# Autophagy-Related Protein 101 and a Helical Minibinder: A Study in Side-Chain Recognition

The target is autophagy-related protein 101 from Delphacidae, in a sequence that may be one domain of the protein.

Target sequence: MNAQLETIDIQVCGSQIMESVSSIFHTILLNRSMGKFSFNEDGTKSVGTVGYRDIDCNFVDLTYVACSSDVLDEHIRSPIRDFSEQLRSCCDMTSNPSGQISLHFYQKRKSRWKSTSVPWEIWNLDVELIKLNNQFEIEIHREQISQVLSDKLFIVIEALDKHIYTPDNVSLENLDTVFETSFPDIQPYLFEIVYVTPNNNTFFNNTKQQIYDFIHKSVFL

Starting binder, 66 residues: MSELEKQANEMIDAFISELKANPKEMRKKGVAFATFLKIFLVENGASDELIEKLLKKFLDRVEEVF

Co-folded model of the target and the binder:
């Protein structure tokens, strides 16, 4: 089974990378997270409640909704910040550097002596960093960037409605092959965030690329 | 028209009314409203077809204001 793949492109200023990527990833994760499972004595399961909160952005004109989970927010903030810092460090090398940050949903599948990761949904964000020379240009472009981001988020919301495949047949014994069970308040599907920027060190970026290539090869098992 | 669809349309009408009255502040909230509307519809058992219909209606009505 091939993973569902979506690619979204955005063009933002350096100060807007964090909120733009966070708005997209939180919107996706809202639709890919459940409350904690409880398994009843009769073999049925119940699912806890997930809280929601709206978030007002500071650098783009956007309000978006996220799961009310500080643990999830802190978990995704680190790779997004790392991506932002690396992409911004490239801006003096070229006129408009570009990078990709991706959200991969996967399922663990055990064969006889191995555990493999099988991706089932991938969201690629292609981010172009726009260099603007003064605050006046930034303010003018902010309104345009904010409207484009809003349009992309509507596309994401519509695409999530059309992605009907999610892993099923969940039991207590296999729960951790489908869901990230380490969070105390929320239970997203297993996911990872990976990224590539032009200024990546070959050693560290080769490892990430090897992981990405490995995940891609797992789609064909 | 079901009661659920009627309530959703009332929520859309309310948002559009506020958007017309205060477009600068409300335009940035369109995505959040769409997200909350979808949550409401899913929690109350709306079909995927109804959800798609209402979200498209909302998006079209927002575009008509501008």
């Amino acid at each position: 089974m091939n993973a569902q793949l979506e690619t979204i492109d955005i063009q933002v200023c350096g100060s807007q990378i964090m909120e733009s990527v966070s708005s997209i990833f939180h919107t996706i994760l809202l639709n890919r997270s459940m409350g904690k499972f409880s398994f009843n004595e009769d073999g049925t399961k119940s699912v806890g409640t997930v809280g929601y909160r709206d978030i007002d952005c500071n650098f783009v004109d956007l309000t978006y909704v996220a799961c009310s989970s500080d643990v999830l927010d802190e978990h995704i903030r680190s790779p997004i910040r790392d991506f932002s810092e690396q992409l911004r460090s490239c801006c003096d090398m070229t006129s408009n550097p570009s990078g990709q940050i991706s959200l991969h949903f996967y399922q663990k599948r055990k064969s006889r002596w191995k555990s493999t990761s099988v991706p089932w949904e991938i969201w690629n964000l292609d981010v172009e960093l726009i260099k603007l020379n003064n605050q006046f240009e930034i303010e003018i472009h902010r309104e345009q960037i904010s409207q484009v981001l809003s349009d992309k988020l509507f596309i994401v919301i519509e695409a999530l409605d059309k992605h009907i495949y999610t892993p099923d047949n969940v039991s207590l014994e296999n729960l951790d092959t489908v869901f990230e069970t380490s969070f105390p308040d929320i239970q997203p599907y297993l996911f990872e965030i990976v990224y590539v920027t032009p200024n990546n060190n070959t050693f560290f970026n080769n490892t990430k690329q090897q992981i990405y290539d490995f995940i891609h090869k797992s789609v064909f098992l | 028209m079901s009661e659920l669809e009627k309530q959703a349309n009332e929520m859309i009408d309310a948002f559009i009314s506020e958007l017309k009255a205060n477009p600068k502040e409300m335009r940035k909230k369109g995505v959040a409203f769409a997200t909350f509307l979808k949550i409401f519809l899913v929690e109350n058992g709306a079909s995927d077809e109804l959800i798609e219909k209402l979200l498209k209606k909302f998006l079209d009505r927002v575009e008509e204001v501008f």

Nothing here was measured in a laboratory: the structures are computed, and each effect was judged by how a structure prediction model scored the modelled interface.

## Helix 3 at F154, and helix 2 along the strand edge

The first design carried the substitution F58M. F58 sits on the binder's helix 3, where its ring lay against F154, a residue on a target helix. As for F58M, the binder was predicted to end up binding about as well as before, and the starting design was kept. M58 still rested against F154. Methionine is also large and hydrophobic, which probably explains why the exchange cost so little.

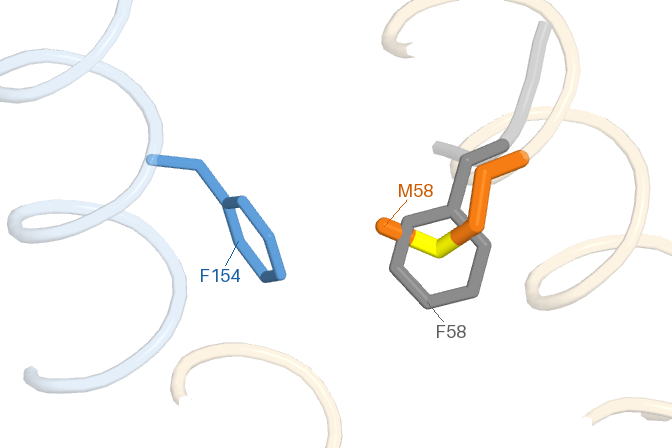
F58M beside target residue F154, with the old side chain in gray, the new one in orange and the target's residues in blue. In every panel, a dashed line is a polar contact in that particular model; the text counts only contacts that most of the models share.

The second design changed K28 on the binder's helix 2 to histidine. K28 lay over the target loop residues D61 and L62, and its backbone hydrogen-bonded with the backbone of T63 on the adjoining strand. One would expect the K28H variant, compared with the best design so far, to bind the target much more weakly, so it was set aside. The modelled contacts were all still there, so they do not explain the drop. One possible reason is charge: histidine is mostly neutral at ordinary pH, whereas lysine offers D61 a full positive charge.

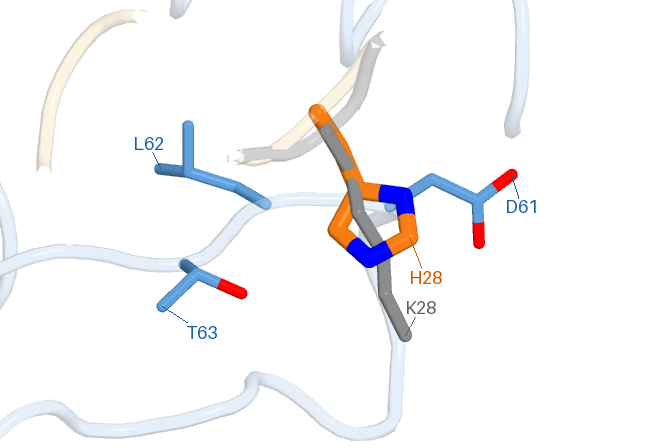
K28H beside target residues D61, L62 and T63.

Next came R27N/F36I/I39V/E43R, all on helix 2 and again made on the starting design. R27 hydrogen-bonded to the target's Q147, F36 lay against D54 and V65 on the strands, I39 met Y52, and E43 made only slight contact with Y52. Computed for R27N/F36I/I39V/E43R: far weaker binding to the target, and the starting design stayed in place. N27 kept the bond to Q147, I36 touched Y52 and V65 but no longer D54, V39 stayed on Y52, and R43 hydrogen-bonded to the backbone of the target's V50. The smaller hydrophobic side chains at 36 and 39 may have filled the strand edge less well, but four changes made together leave the blame unassigned.

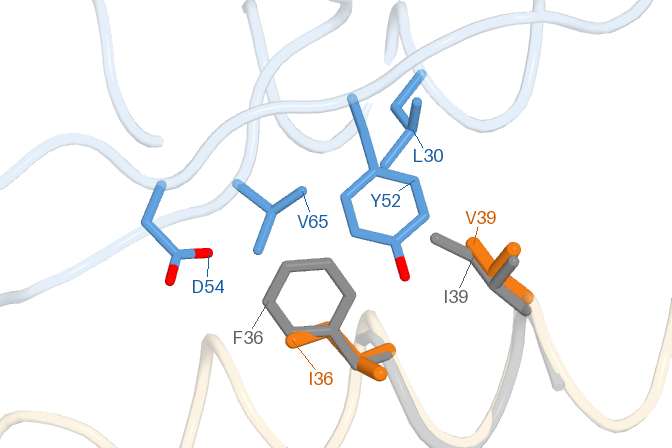
F36I and I39V beside target residues L30, Y52, D54 and V65.

V31Y/K38Q/E43P/L59Y followed. V31, on helix 2, nestled among L62, S150, L153 and F154 of the target. K38 hydrogen-bonded to N31 and formed a salt bridge with D161, E43 brushed Y52, and L59 on helix 3 lay against F154. The variant was set against the best design so far, and its predicted binding to the target was found to be greatly inferior; it was dropped. The model gave no dependable placement for this complex, so its new contacts cannot be read. Proline tends to disrupt a helix and tyrosine is far bulkier than valine, but the design cannot show which change mattered.

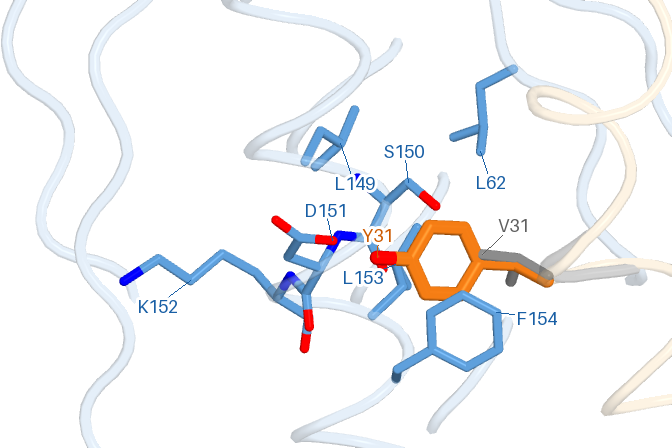
V31Y, laid onto the earlier design's pose, beside target residues L62, L149, S150, D151, K152, L153 and F154.

The next design held a single substitution, I39L, at the helix 2 position that met Y52 on the target strand. I39L, binder against the target, was predicted to bring no real change from the best design so far, which remained the start. L39 kept the contact with Y52. Leucine and isoleucine have the same size and greasy character, so a near-even result is reasonable.

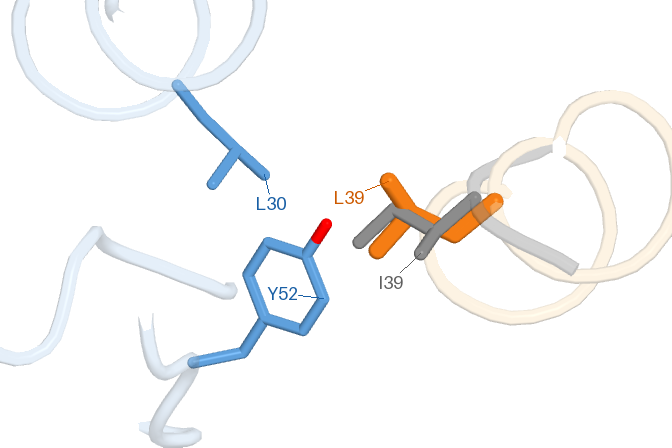
I39L beside target residues L30 and Y52.

## Position 30 and the charged rim

R27K/G30Q/T35S/L54Q came next. R27 was bonded to Q147, G30 on helix 2 made only marginal contact with F154, T35 lay against V65, and L54 on helix 3 had no lasting contact with the target. As for this combination, the binder was predicted to end up binding about as well as before, and it was not carried forward. K27 kept the bond to Q147, Q30 lay against F154, and S35 stayed on V65. Elsewhere, A32 gained a backbone hydrogen bond with T63, and I39 reached L30. Gains and losses among the four may have cancelled, though the contacts do not settle it.

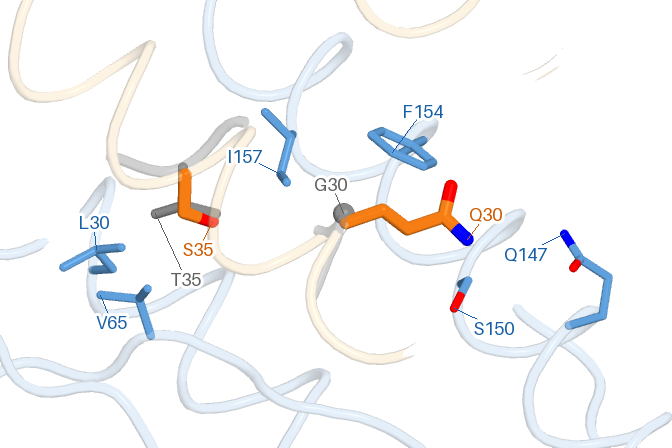
T35S and G30Q beside target residues L30, V65, Q147, S150, F154 and I157.

G30Q was then made alone on the starting design, replacing the glycine that scarcely met F154. One would expect the G30Q variant, compared with the best design so far, to bind the target more tightly, and it became the new best. Q30 lay against S150 and F154, while F58 on helix 3 lost its contact with F154. Glycine has no side chain to offer, so glutamine probably helped by covering target surface that had been left open.

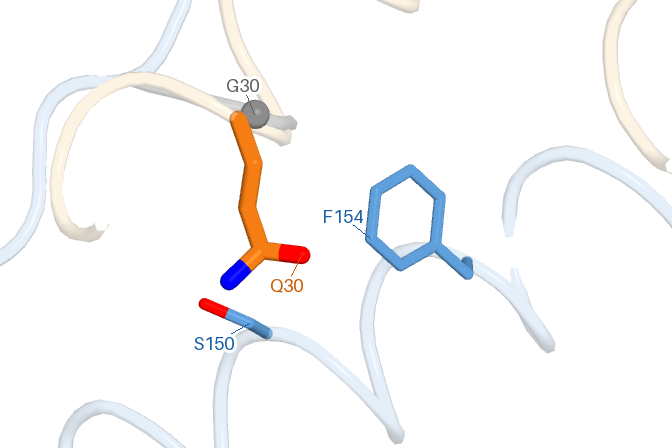
G30Q beside target residues S150 and F154.

With Q30 in place, E52 on helix 3 was changed to glutamine. E52 stood close to the target's E158, one negative charge near another. Computed for E52Q: essentially unaltered binding to the target, so the G30Q design was kept. Q52 hydrogen-bonded to D161. Easing the like charges and adding a polar contact seems to have counted for little at this position.

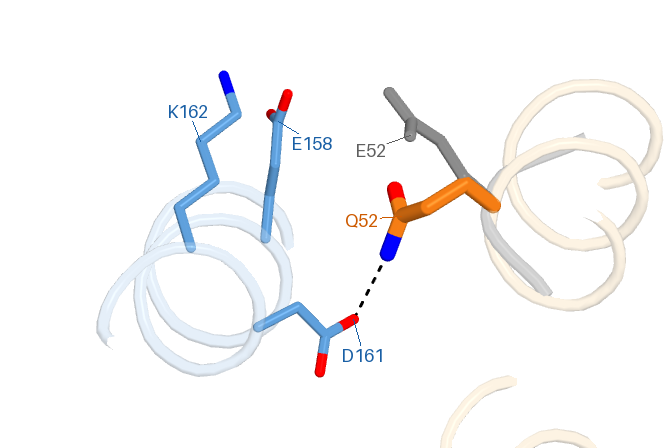
E52Q beside target residues E158, D161 and K162.

## The middle of helix 2

A32T was the next substitution. A32 faces the target strand and lay against T63 and Y64. The A32T variant was set against the best design so far, and its predicted binding to the target was found to be nearly indistinguishable; it was not adopted. The side chain of T32 hydrogen-bonded to D54 and T63 and to the backbones of T63 and Y64, and it also touched V65. K28 gained a salt bridge with D56, while F36 lost D54. The new polar contacts may have been offset by the cost of removing water from the groups involved.

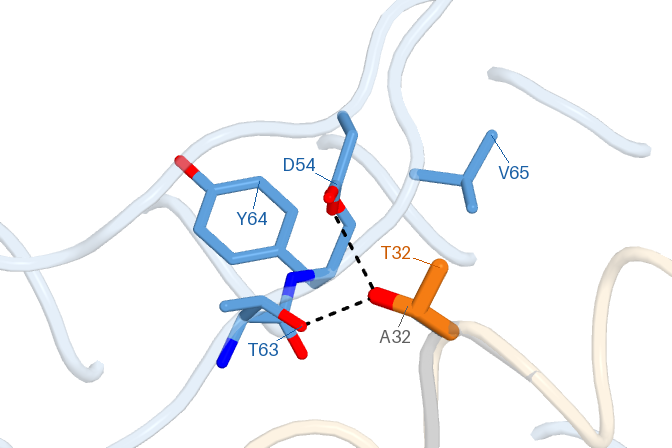
A32T beside target residues D54, T63, Y64 and V65.

K28A/A34L/K38Q/L55D was also built on the G30Q design. K28 lay over D61 and L62 and shared its backbone bond with T63, A34 touched F154, K38 held a salt bridge with D161, and L55 on helix 3 only grazed I157. K28A/A34L/K38Q/L55D, binder against the target, was predicted to be a severe regression from the best design so far, and it was rejected. The model again placed the complex without confidence, so no new contacts can be described. The group removes two positive charges facing an acidic stretch of target, a plausible loss, but no single change can be held responsible.

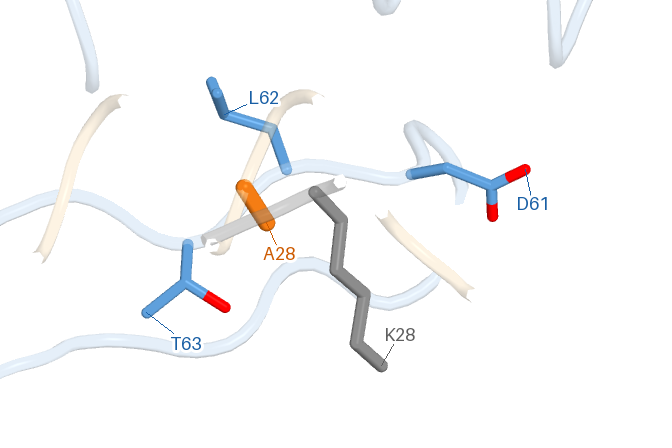
K28A, laid onto the earlier design's pose, beside target residues D61, L62 and T63.

Position 52 was revisited with E52S, again replacing the glutamate near E158. As for E52S, the binder was predicted to end up binding about as well as before, and the G30Q design still stood. S52 had no lasting contact with the target. Since serine is small and uncharged, the result suggests that this position contributes little in either direction.

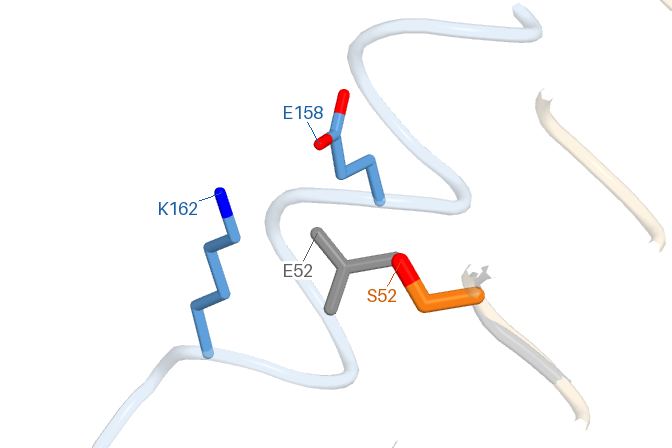
E52S beside target residues E158 and K162.

A34M was then tried on the G30Q design. A34, in the middle of helix 2, reached only F154. One would expect the A34M variant, compared with the best design so far, to bind the target more tightly, and it was carried forward. M34 touched F154, I157 and E158, K38 gained a hydrogen bond to the backbone of I157, and A32 regained its backbone bond with T63. Methionine's longer hydrophobic side chain probably covers more of the target helix than alanine can.

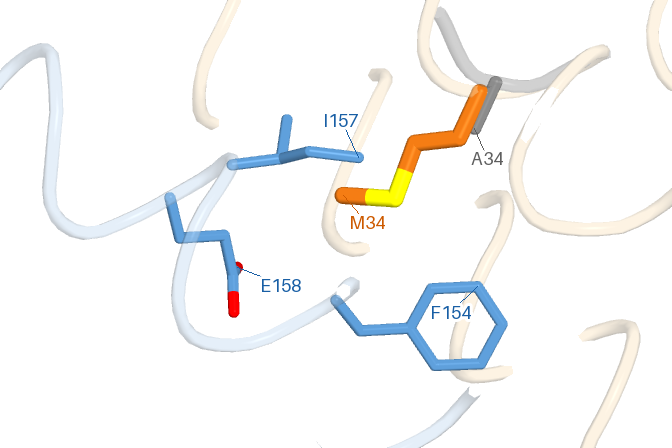
A34M beside target residues F154, I157 and E158.

On this G30Q/A34M background, V31 was changed to methionine. V31 sat among L62, S150, L153 and F154. Computed for V31M: far weaker binding to the target, and the substitution was discarded. M31 met the same four residues, but K28 lost L62, Q30 lost F154, and A32 lost its backbone bond with T63. The larger side chain may crowd a snug site and push its neighbours out of place.

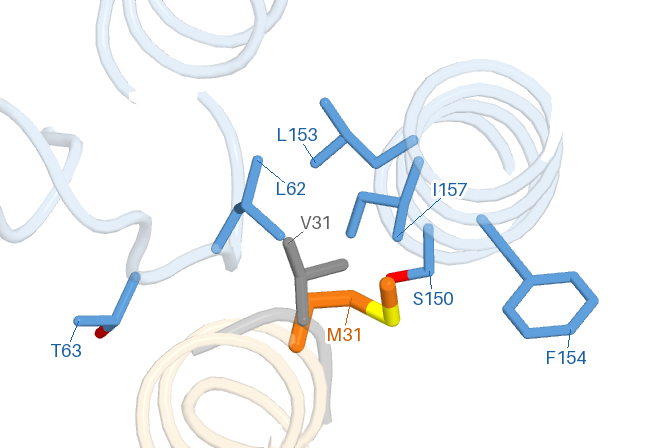
V31M beside target residues L62, T63, S150, L153, F154 and I157.

K38I came next. K38 formed a salt bridge with D161 and hydrogen-bonded to the backbone of I157. The K38I variant was set against the best design so far, and its predicted binding to the target was found to be inferior, so lysine was kept. I38 made only faint contact with I157 and D161, and M34 lost E158. Isoleucine has no charge with which to answer D161, which is the likely reason.

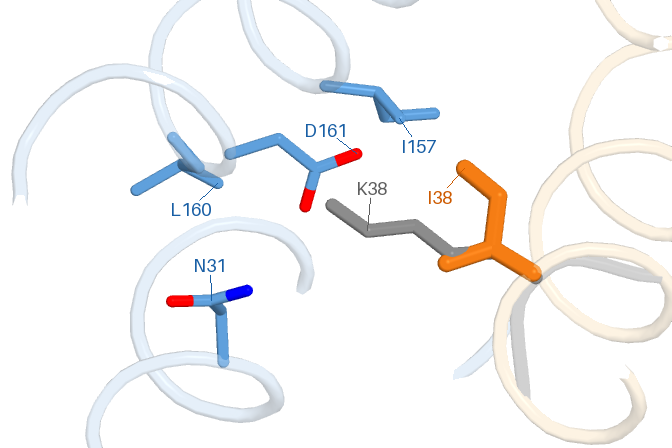
K38I beside target residues N31, I157, L160 and D161.

## The far end of helix 3

E43D/F58Y/E63Y/F66L was made on the G30Q/A34M design. E43 skimmed Y52, while F58, E63 and F66, the last in the loop after helix 3, had no lasting contact with the target. E43D/F58Y/E63Y/F66L, binder against the target, was predicted to be an improvement on the best design so far, and all four changes were carried forward. Y63 hydrogen-bonded to D151 and lay against D151 and F154, and L66 came near Q147. D43 and Y58 made no lasting contact, and A32 lost its backbone bond with T63. The aromatic, polar tyrosine at 63 is the likeliest contributor, but it was not tested alone.

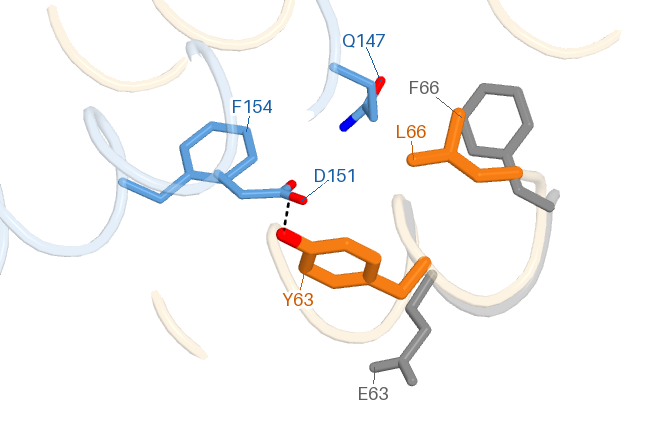
E63Y and F66L beside target residues Q147, D151 and F154.

K28N/M34F/L59F/L66E was built on that design. K28 lay over D61 and L62, M34 met F154, I157 and E158, L59 touched F154, and L66 barely reached Q147. As for this combination, the binder was predicted to end up binding much worse, and it was not kept. N28 held D61 and the backbone bond with T63 but lost L62. F34 lost E158, F59 stayed on F154, and E66 remained at the margin. Q30 lost both Q147 and F154, and V31 lost L62. Loss of the lysine charge may have contributed, but the four effects cannot be separated.

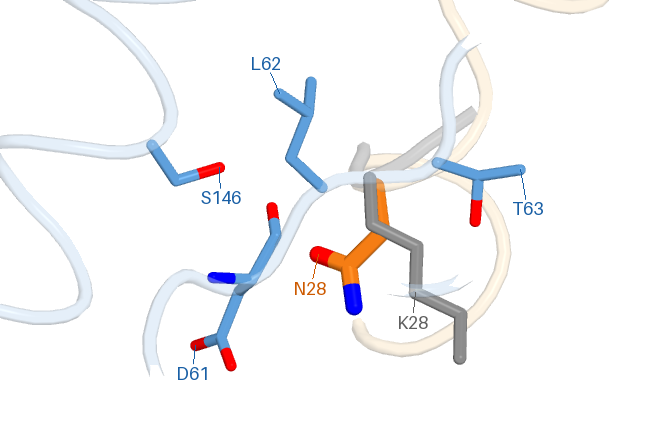
K28N beside target residues D61, L62, T63 and S146.

The best design overall is therefore the one carrying G30Q/A34M/E43D/F58Y/E63Y/F66L, predicted to bind far better than the starting design.

Final binder: MSELEKQANEMIDAFISELKANPKEMRKKQVAFMTFLKIFLVDNGASDELIEKLLKKYLDRVYEVL

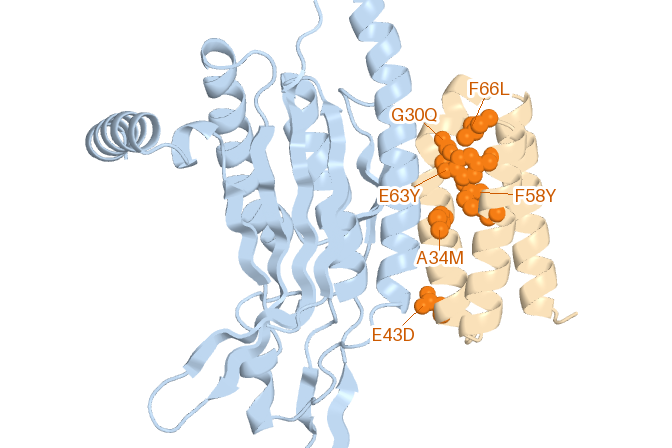
The whole final complex, with the target in pale blue, the binder in pale orange and the side chains that differ from the start as orange spheres.

## What this target wants from a binder

The predictions favor a helix 2 that sets a compact hydrophobic centre between positive charges. Position 28 wants lysine near D61 and L62: histidine alone was far worse, and alanine and asparagine appeared only in groups that failed. Position 38 also wants lysine, to pair with D161; isoleucine was worse alone, and glutamine appeared only in failing groups.

Between them, position 31 favors compact valine among L62, S150, L153 and F154. Methionine was far worse there, and tyrosine failed in company. Position 30 favors glutamine over glycine, and position 34 favors methionine over alanine, reaching F154 and I157. Leucine and phenylalanine at 34 were seen only within failing groups, so they remain unjudged.

Other positions are more forgiving. Isoleucine or leucine serves at 39 against Y52, alanine or threonine at 32, and glutamate, glutamine or serine at 52. Tyrosine at 63, near D151 and F154, looks promising, though its benefit came with three other changes. What to avoid, on these predictions, is giving up the lysines at 28 and 38 or enlarging the side chain at 31.